Biochemist: One phenylalanine stands out in this site, sitting on a loop while the other contact residues lie in helices. The target is an anti-anti-sigma factor from Novispirillum itersonii: MDYTVTSSGDTRTASLKGRLTFQEQRLFRTLIEDMFSEAAARYVIDLKQVEYIDSSGLGMLLIARKRAQQAKAVIALTNVPANARETFTTARFEDLFEISG

The starting binder is a nanobody, numbered sequentially: QVQLVESGGGLVQAGDSLRVSCAGSGFTDDINLFGWFRQAPGKEREFVASIILDILTQYADSVRGRFTISRDNAESMMYLQMNSLKPEDTAVYYCAAGDGFDPRYMRSDDNYYWGQGTQVTVSS

This is the structural model for those sequences.
Amino acid sequence: MDYTVTSSGDTRTASLKGRLTFQEQRLFRTLIEDMFSEAAARYVIDLKQVEYIDSSGLGMLLIARKRAQQAKAVIALTNVPANARETFTTARFEDLFEISG
Amino acid sequence: QVQLVESGGGLVQAGDSLRVSCAGSGFTDDINLFGWFRQAPGKEREFVASIILDILTQYADSVRGRFTISRDNAESMMYLQMNSLKPEDTAVYYCAAGDGFDPRYMRSDDNYYWGQGTQVTVSS
Repeated sequence: MDYTVTSSGDTRTASLKGRLTFQEQRLFRTLIEDMFSEAAARYVIDLKQVEYIDSSGLGMLLIARKRAQQAKAVIALTNVPANARETFTTARFEDLFEISG
Repeated sequence: QVQLVESGGGLVQAGDSLRVSCAGSGFTDDINLFGWFRQAPGKEREFVASIILDILTQYADSVRGRFTISRDNAESMMYLQMNSLKPEDTAVYYCAAGDGFDPRYMRSDDNYYWGQGTQVTVSS
């Protein structure tokens, strides 16, 4: 997994690439620290280049949501890949995140 | 200091139900993953159930549909409701907590805390 974090206005966006599975756990913790190192009104996780997400990956996204709630900020997911949509629906992520794209 | 104490184990008959409990203390804010494991005589400790952020649950195939994990976050309690018990469920049951994302892959790199275990014995 690779990532970049950018800011534009009051939004910080983390763009992820590759896989979001248990093996990426340590890098994901680094991503969370980076993403939330600056205050923002809106945090976005862009999944456009994410190839695969498993149950561990769902847990990681929930931790990001907890951090956004603690910061009283909006958390959003964009560009959810087609092959992950069933998993997100089963976990009812549309009730937990803003989802677009 | 994180501490976990299991209770509620005992001797029951096949087909019975039993609820085991785990009292926790000393949790830091980064402890969001909780789980139950079990170890039968002569076997390795195996995953039973987990819950992260009181939202996402996972179960071993051998217990799915019979066991239910739950948490009372306000009381720092975790429960495992075990229905339709079988002799094969006989084991020491351990609760666990940690800062990881999936206890099925527990290794030394994560901060995982364990209780001392409670014995569940299911007779035919």

Structural biologist: All structures and binding outcomes here are computed, not measured. In the starting model, the binder's CDR1 meets the target's Ile63, Lys66 and Gln70, and CDR2 lies along the helix from Leu58 to Lys66. CDR3 reaches target residues including Gln25, Arg29, Ser55, Ser56 and that phenylalanine, Phe22.

Biochemist: For the first trial, how does the binder replacement F101W affect recognition?

Structural biologist: Predicted recognition is essentially the same. In CDR3, Phe101 packs against the target's Gln25, Arg29, Met60 and Ile63. Tryptophan adds Phe28 and Gly59 but loses a backbone hydrogen bond to Gln25, perhaps an even trade. We keep phenylalanine.

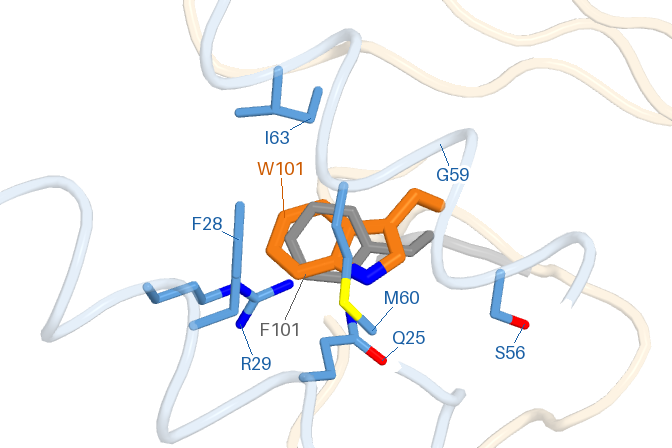
F101W near the target's Gln25, Phe28, Met60 and Ile63, with the old side chain gray, the new one orange and target residues blue. Dashes in these pictures mark polar contacts in a single prediction; the description keeps to bonds found in a majority of the models.

Biochemist: With L53G and F101Y, how would the binder fare?

Structural biologist: Likely worse than the start, with no reliable placement on the target. Glycine removes the CDR2 side chain touching the target's Leu62, Ile63 and Lys66, while tyrosine brings a hydroxyl to a largely nonpolar patch. Either could be responsible.

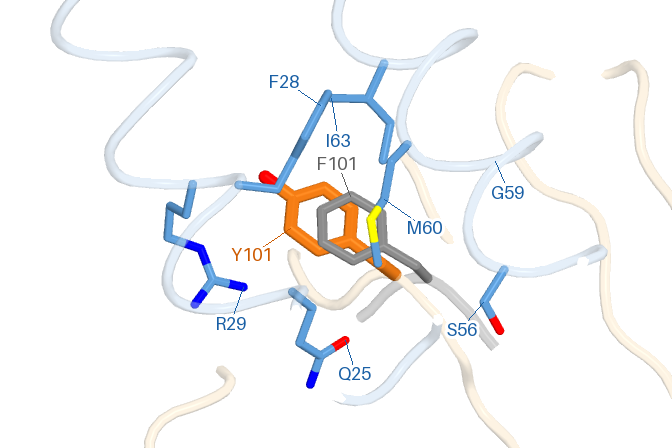
F101Y near the target's Phe28, Met60 and Ile63.

Biochemist: Tell me what D102L does to affinity.

Structural biologist: It lowers predicted affinity, and the binding position becomes uncertain. CDR3's Asp102 hydrogen-bonds to the target's Ser56, which a leucine side chain cannot do.

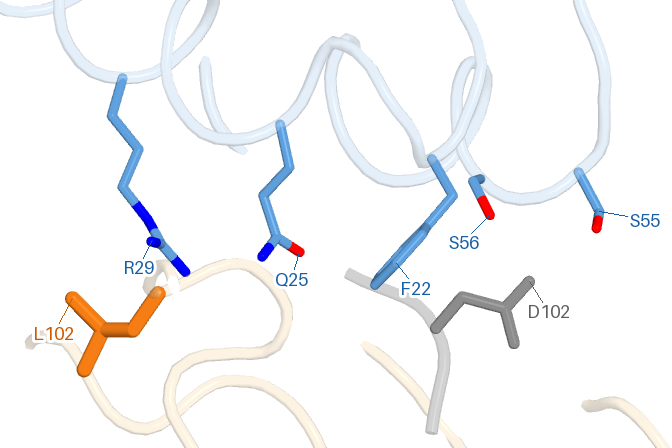
D102L laid onto the earlier pose, near the target's Ser55 and Ser56.

Biochemist: Does R104Y impair binding?

Structural biologist: No, modelled binding is left intact. CDR3's Arg104 hydrogen-bonds to the target's Ser55, while tyrosine makes no lasting contact, so that bond seems dispensable. The starting design stays.

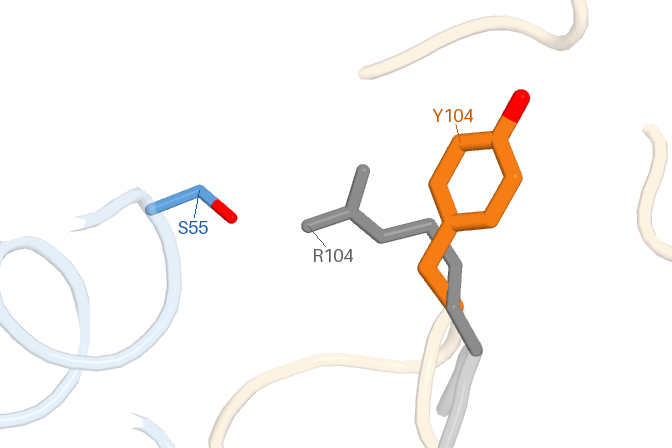
R104Y near the target's Ser55.

Biochemist: Which way does D99F shift affinity?

Structural biologist: Sharply downward, by prediction. CDR3's Asp99 holds the target's Arg29 through a salt bridge and a backbone hydrogen bond. Phenylalanine has no charge to offer, and no dependable complex emerges.

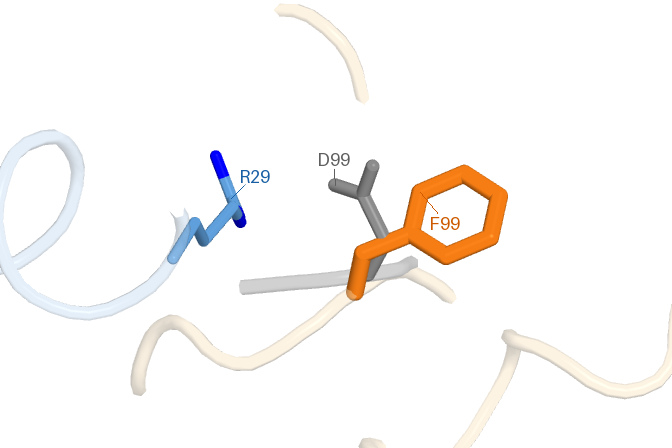
D99F laid onto the earlier pose, beside the target's Arg29.

Biochemist: How does Y112L affect recognition?

Structural biologist: Predicted recognition improves, making this the best design so far. Neither residue at this CDR3 position touches the target steadily, but the binder's Asp102 gains a hydrogen bond to the target's Ser55. The effect may be indirect, through loop shape.

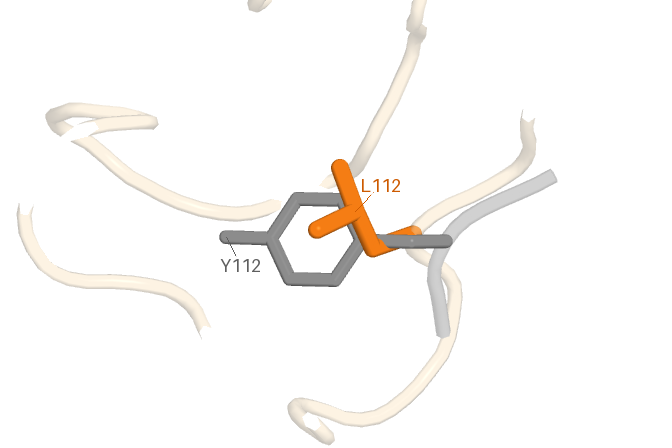
Y112L, with no target residue close enough to draw.

Biochemist: Building on that, how would N32Y with Q58H fare?

Structural biologist: Likely on par, so neither is kept. In CDR1, tyrosine retains Asn32's packing against the target's Ile63 and Lys66 but loses its hydrogen bond to Lys66. Histidine drops the bond from CDR2's Gln58 to the target's Ser55, and the binder's Asp29 lets go of Lys66 and Gln70. The contacts don't explain why these losses cost so little.

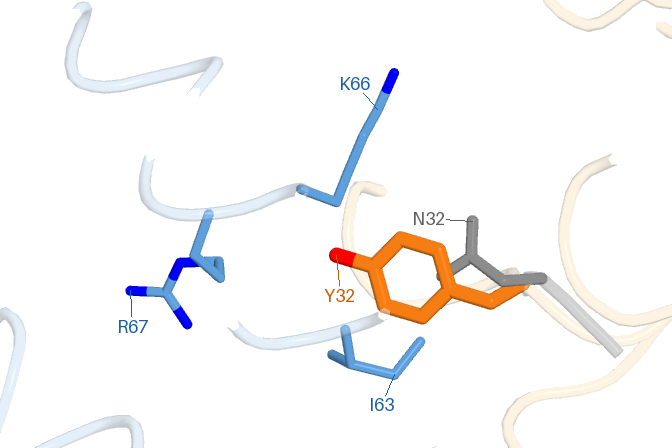
N32Y near the target's Ile63, Lys66 and Arg67.

Biochemist: What do L56Y and F101R do to affinity?

Structural biologist: They lower it greatly in the prediction, leaving no trustworthy pose. CDR2's Leu56 rests on the target's Leu58 and Leu62, where tyrosine may be too bulky. Arginine at 101 would bring positive charge near the target's Arg29 and Met60. This trial cannot separate the two.

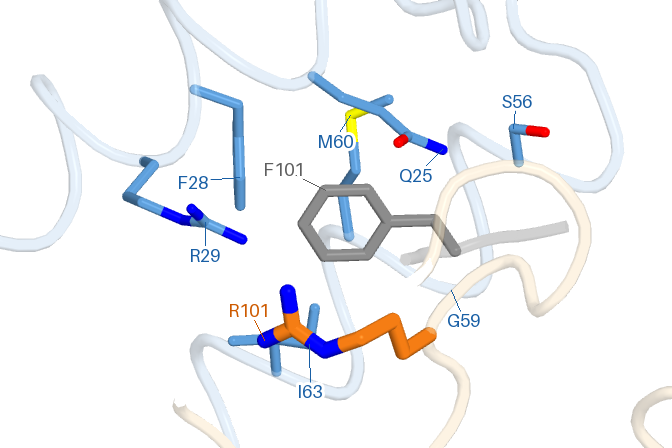
F101R near the target's Arg29, Met60 and Ile63.

Biochemist: Does L53F impair binding?

Structural biologist: Yes, predicted binding is impaired. Phenylalanine touches the target's Leu62, Ile63 and Lys66 just as leucine does, but the binder's Asn32 loses Ile63 and its Asp102 loses Ser55. The ring may nudge the other loops out of place.

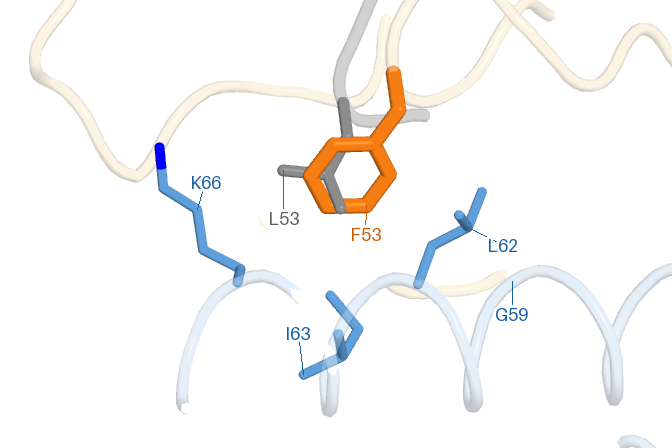
L53F against the target's Leu62, Ile63 and Lys66.

Biochemist: In which direction does N32F move affinity?

Structural biologist: It likely drops steeply, and the binder finds no settled position. Phenylalanine cannot reproduce Asn32's hydrogen bond to the target's Lys66. Yet tyrosine, alongside Q58H, lost that bond and was tolerated, so this explanation is incomplete.

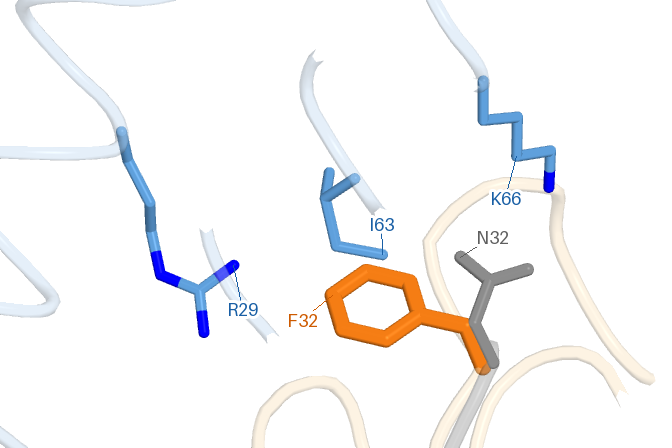
N32F laid onto the earlier pose, near the target's Ile63 and Lys66.

Biochemist: Help me understand the effect of D99W on recognition.

Structural biologist: Predicted recognition suffers badly, with no credible docking. Like phenylalanine, tryptophan puts a bulky neutral ring where the binder's aspartate paired with the target's Arg29.

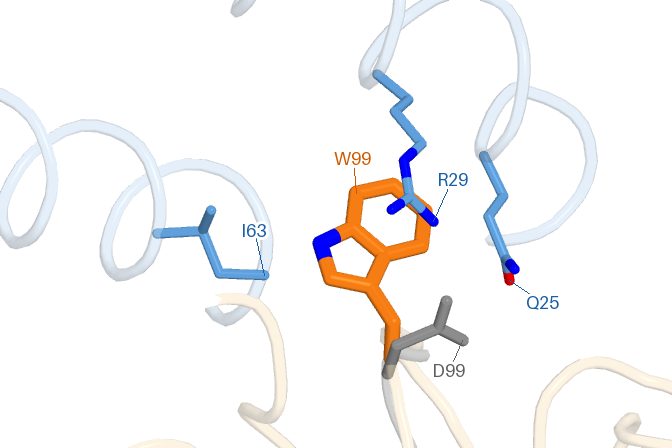
D99W near the target's Gln25, Arg29 and Ile63.

Biochemist: How would a binder carrying L53M compare?

Structural biologist: Likely worse than the best design so far. Methionine keeps contact with the target's Leu62, Ile63 and Lys66, but the bond from the binder's Asp102 to Ser55 disappears again. Leucine's shape seems to matter beyond its hydrophobicity.

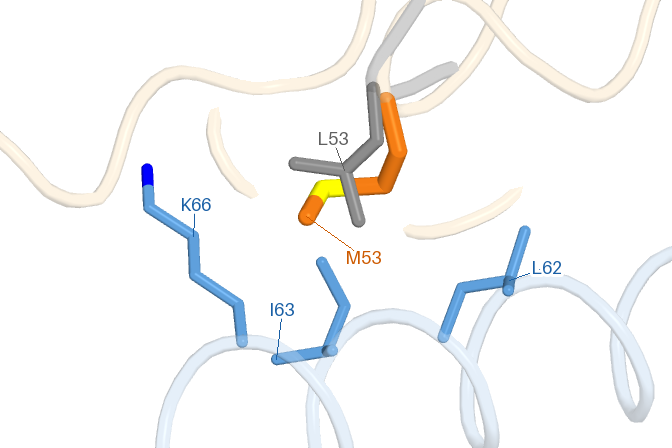
L53M against the target's Leu62, Ile63 and Lys66.

Biochemist: Tell me what D99Q does to affinity.

Structural biologist: It lowers computed affinity, though less than the rings did. Glutamine only grazes the target's Arg29. The binder also loses Asp29's salt bridge to Lys66 and the bonds from Gln58 and Asp102 to Ser55. All the variants at 99 point to a preference for a small, negative side chain.

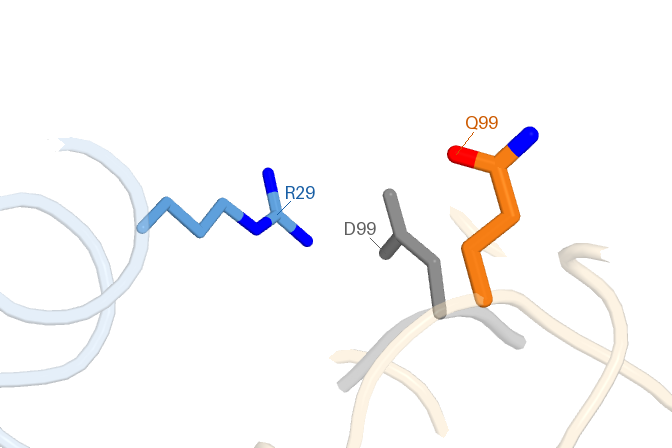
D99Q beside the target's Arg29.

Biochemist: Does R104E impair binding?

Structural biologist: No, it greatly improves predicted binding and gives the best design so far. Arg104 has no stable contact by this stage, whereas glutamate hydrogen-bonds to the target's Ser55, which the binder's Gln58 releases. The binder's Asp102 now also packs against Ser55, and Phe101 reaches the target's Phe28. A carboxylate accepting the serine's hydrogen bond may seat CDR3 better.

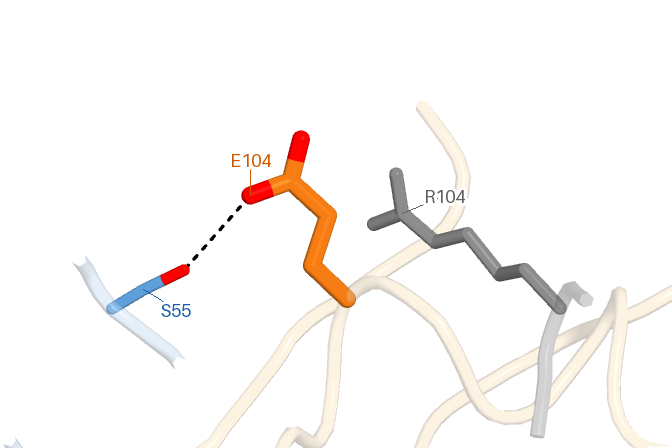
R104E beside the target's Ser55, with the old binder laid onto the new pose.

Biochemist: On this background, which way does F101W shift affinity?

Structural biologist: Far downward in the prediction, although it was neutral earlier. Phenylalanine already reaches the target's Phe28, so tryptophan adds only Gly59, while the binder's Glu104 loses its bond to Ser55 and Asp102 its packing there. The larger ring probably disturbs the newly seated loop.

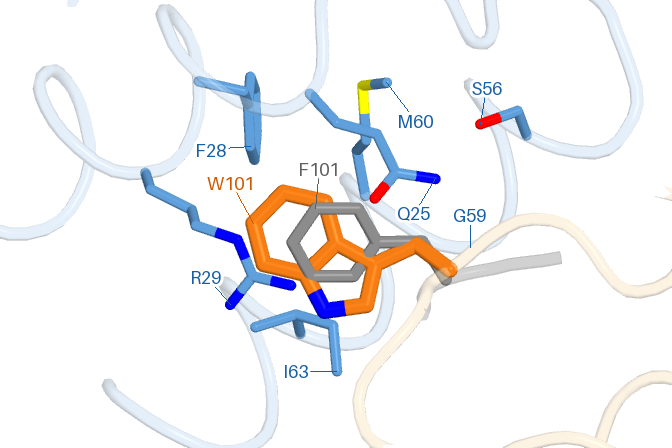
F101W near the target's Phe28, Gly59, Met60 and Ile63.

Biochemist: What is the effect of F101P on recognition?

Structural biologist: Predicted recognition suffers. Proline picks up the target's Gly59 but gives up Phe28 and Arg29. The binder's Asp99 loses its backbone bond to Arg29, and Asp102 leaves Ser55, though Gln58 regains it. Proline is probably too short and rigid here.

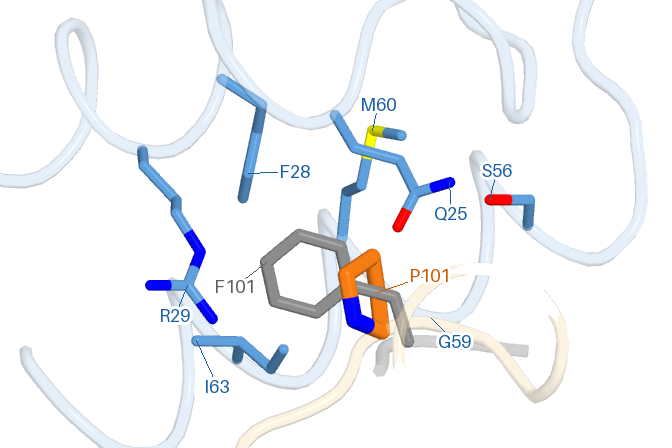
F101P near the target's Gln25, Gly59, Met60 and Ile63.

Biochemist: How would I52L with Y105I fare?

Structural biologist: Likely better, so both enter the best design so far. In CDR2, Ile52 touches the target's Gly59 and Ile63, while leucine touches Gly59 and Leu62. In CDR3, isoleucine takes over tyrosine's packing against the target's Phe22. Both suit nonpolar surfaces, but neither can be credited alone.

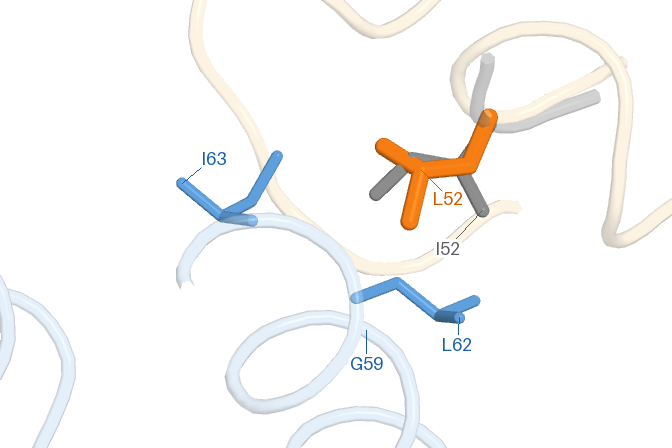
I52L near the target's Gly59, Leu62 and Ile63.

Biochemist: What does D30E do to affinity?

Structural biologist: It leaves predicted affinity about unchanged. CDR1's Asp30 merely brushes the target's Arg29, and glutamate finds no regular partner, so little seems at stake. Aspartate stays.

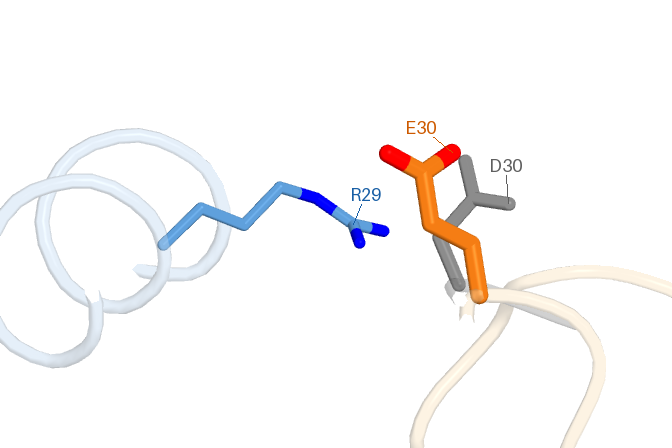
D30E near the target's Arg29.

Biochemist: Does G100P impair binding?

Structural biologist: Yes, severely in the prediction, with no convincing pose. Gly100 has only a glancing contact with the target's Gln25, but it sits between the binder's Asp99 and Phe101. Proline may forbid the backbone shape that positions them.

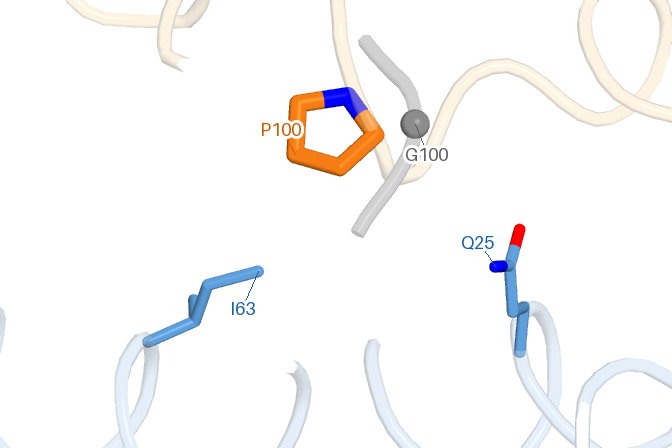
G100P near the target's Gln25 and Ile63.

Biochemist: Which design is best overall?

Structural biologist: The one carrying I52L, R104E, Y105I and Y112L. It is predicted to bind far better than the start, with a confidently modelled interface. Its sequence is: QVQLVESGGGLVQAGDSLRVSCAGSGFTDDINLFGWFRQAPGKEREFVASILLDILTQYADSVRGRFTISRDNAESMMYLQMNSLKPEDTAVYYCAAGDGFDPEIMRSDDNLYWGQGTQVTVSS

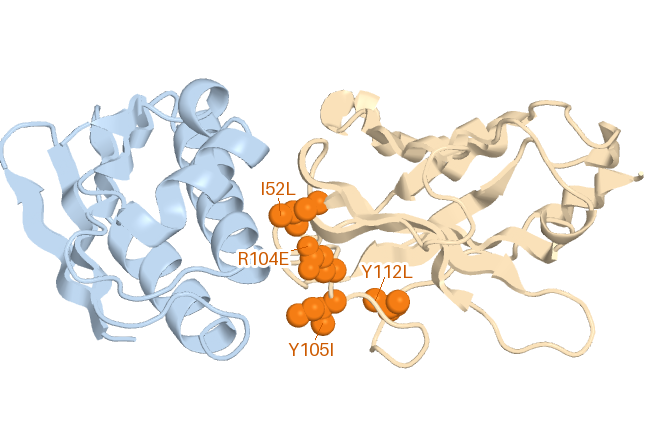
The final complex, with the target pale blue, the binder pale orange and side chains that differ from the start as orange spheres.

Biochemist: So what does this target want from a binder?

Structural biologist: The predictions favor a hydrophobic center with polar anchors around it. The binder's Phe101 covers the target's Phe28, Met60 and Ile63. Aliphatic side chains at binder positions 52, 53, 55 and 56 line the helix around Leu62, with leucine preferred at 53, and Ile105 meets Phe22.

Carboxylates at binder positions 102 and 104 suit the target's Ser55 and Ser56. Aspartate is favored at 99 beside Arg29, although only its backbone bond remains in the final model. The binder's Asp29 and Asn32 hold Lys66, and leucine is favored over tyrosine at 112, away from the interface.

The predictions argue against neutral replacements at 99, leucine at 102, phenylalanine at 32, proline at 100 or 101, and tryptophan at 101 once Glu104 is present.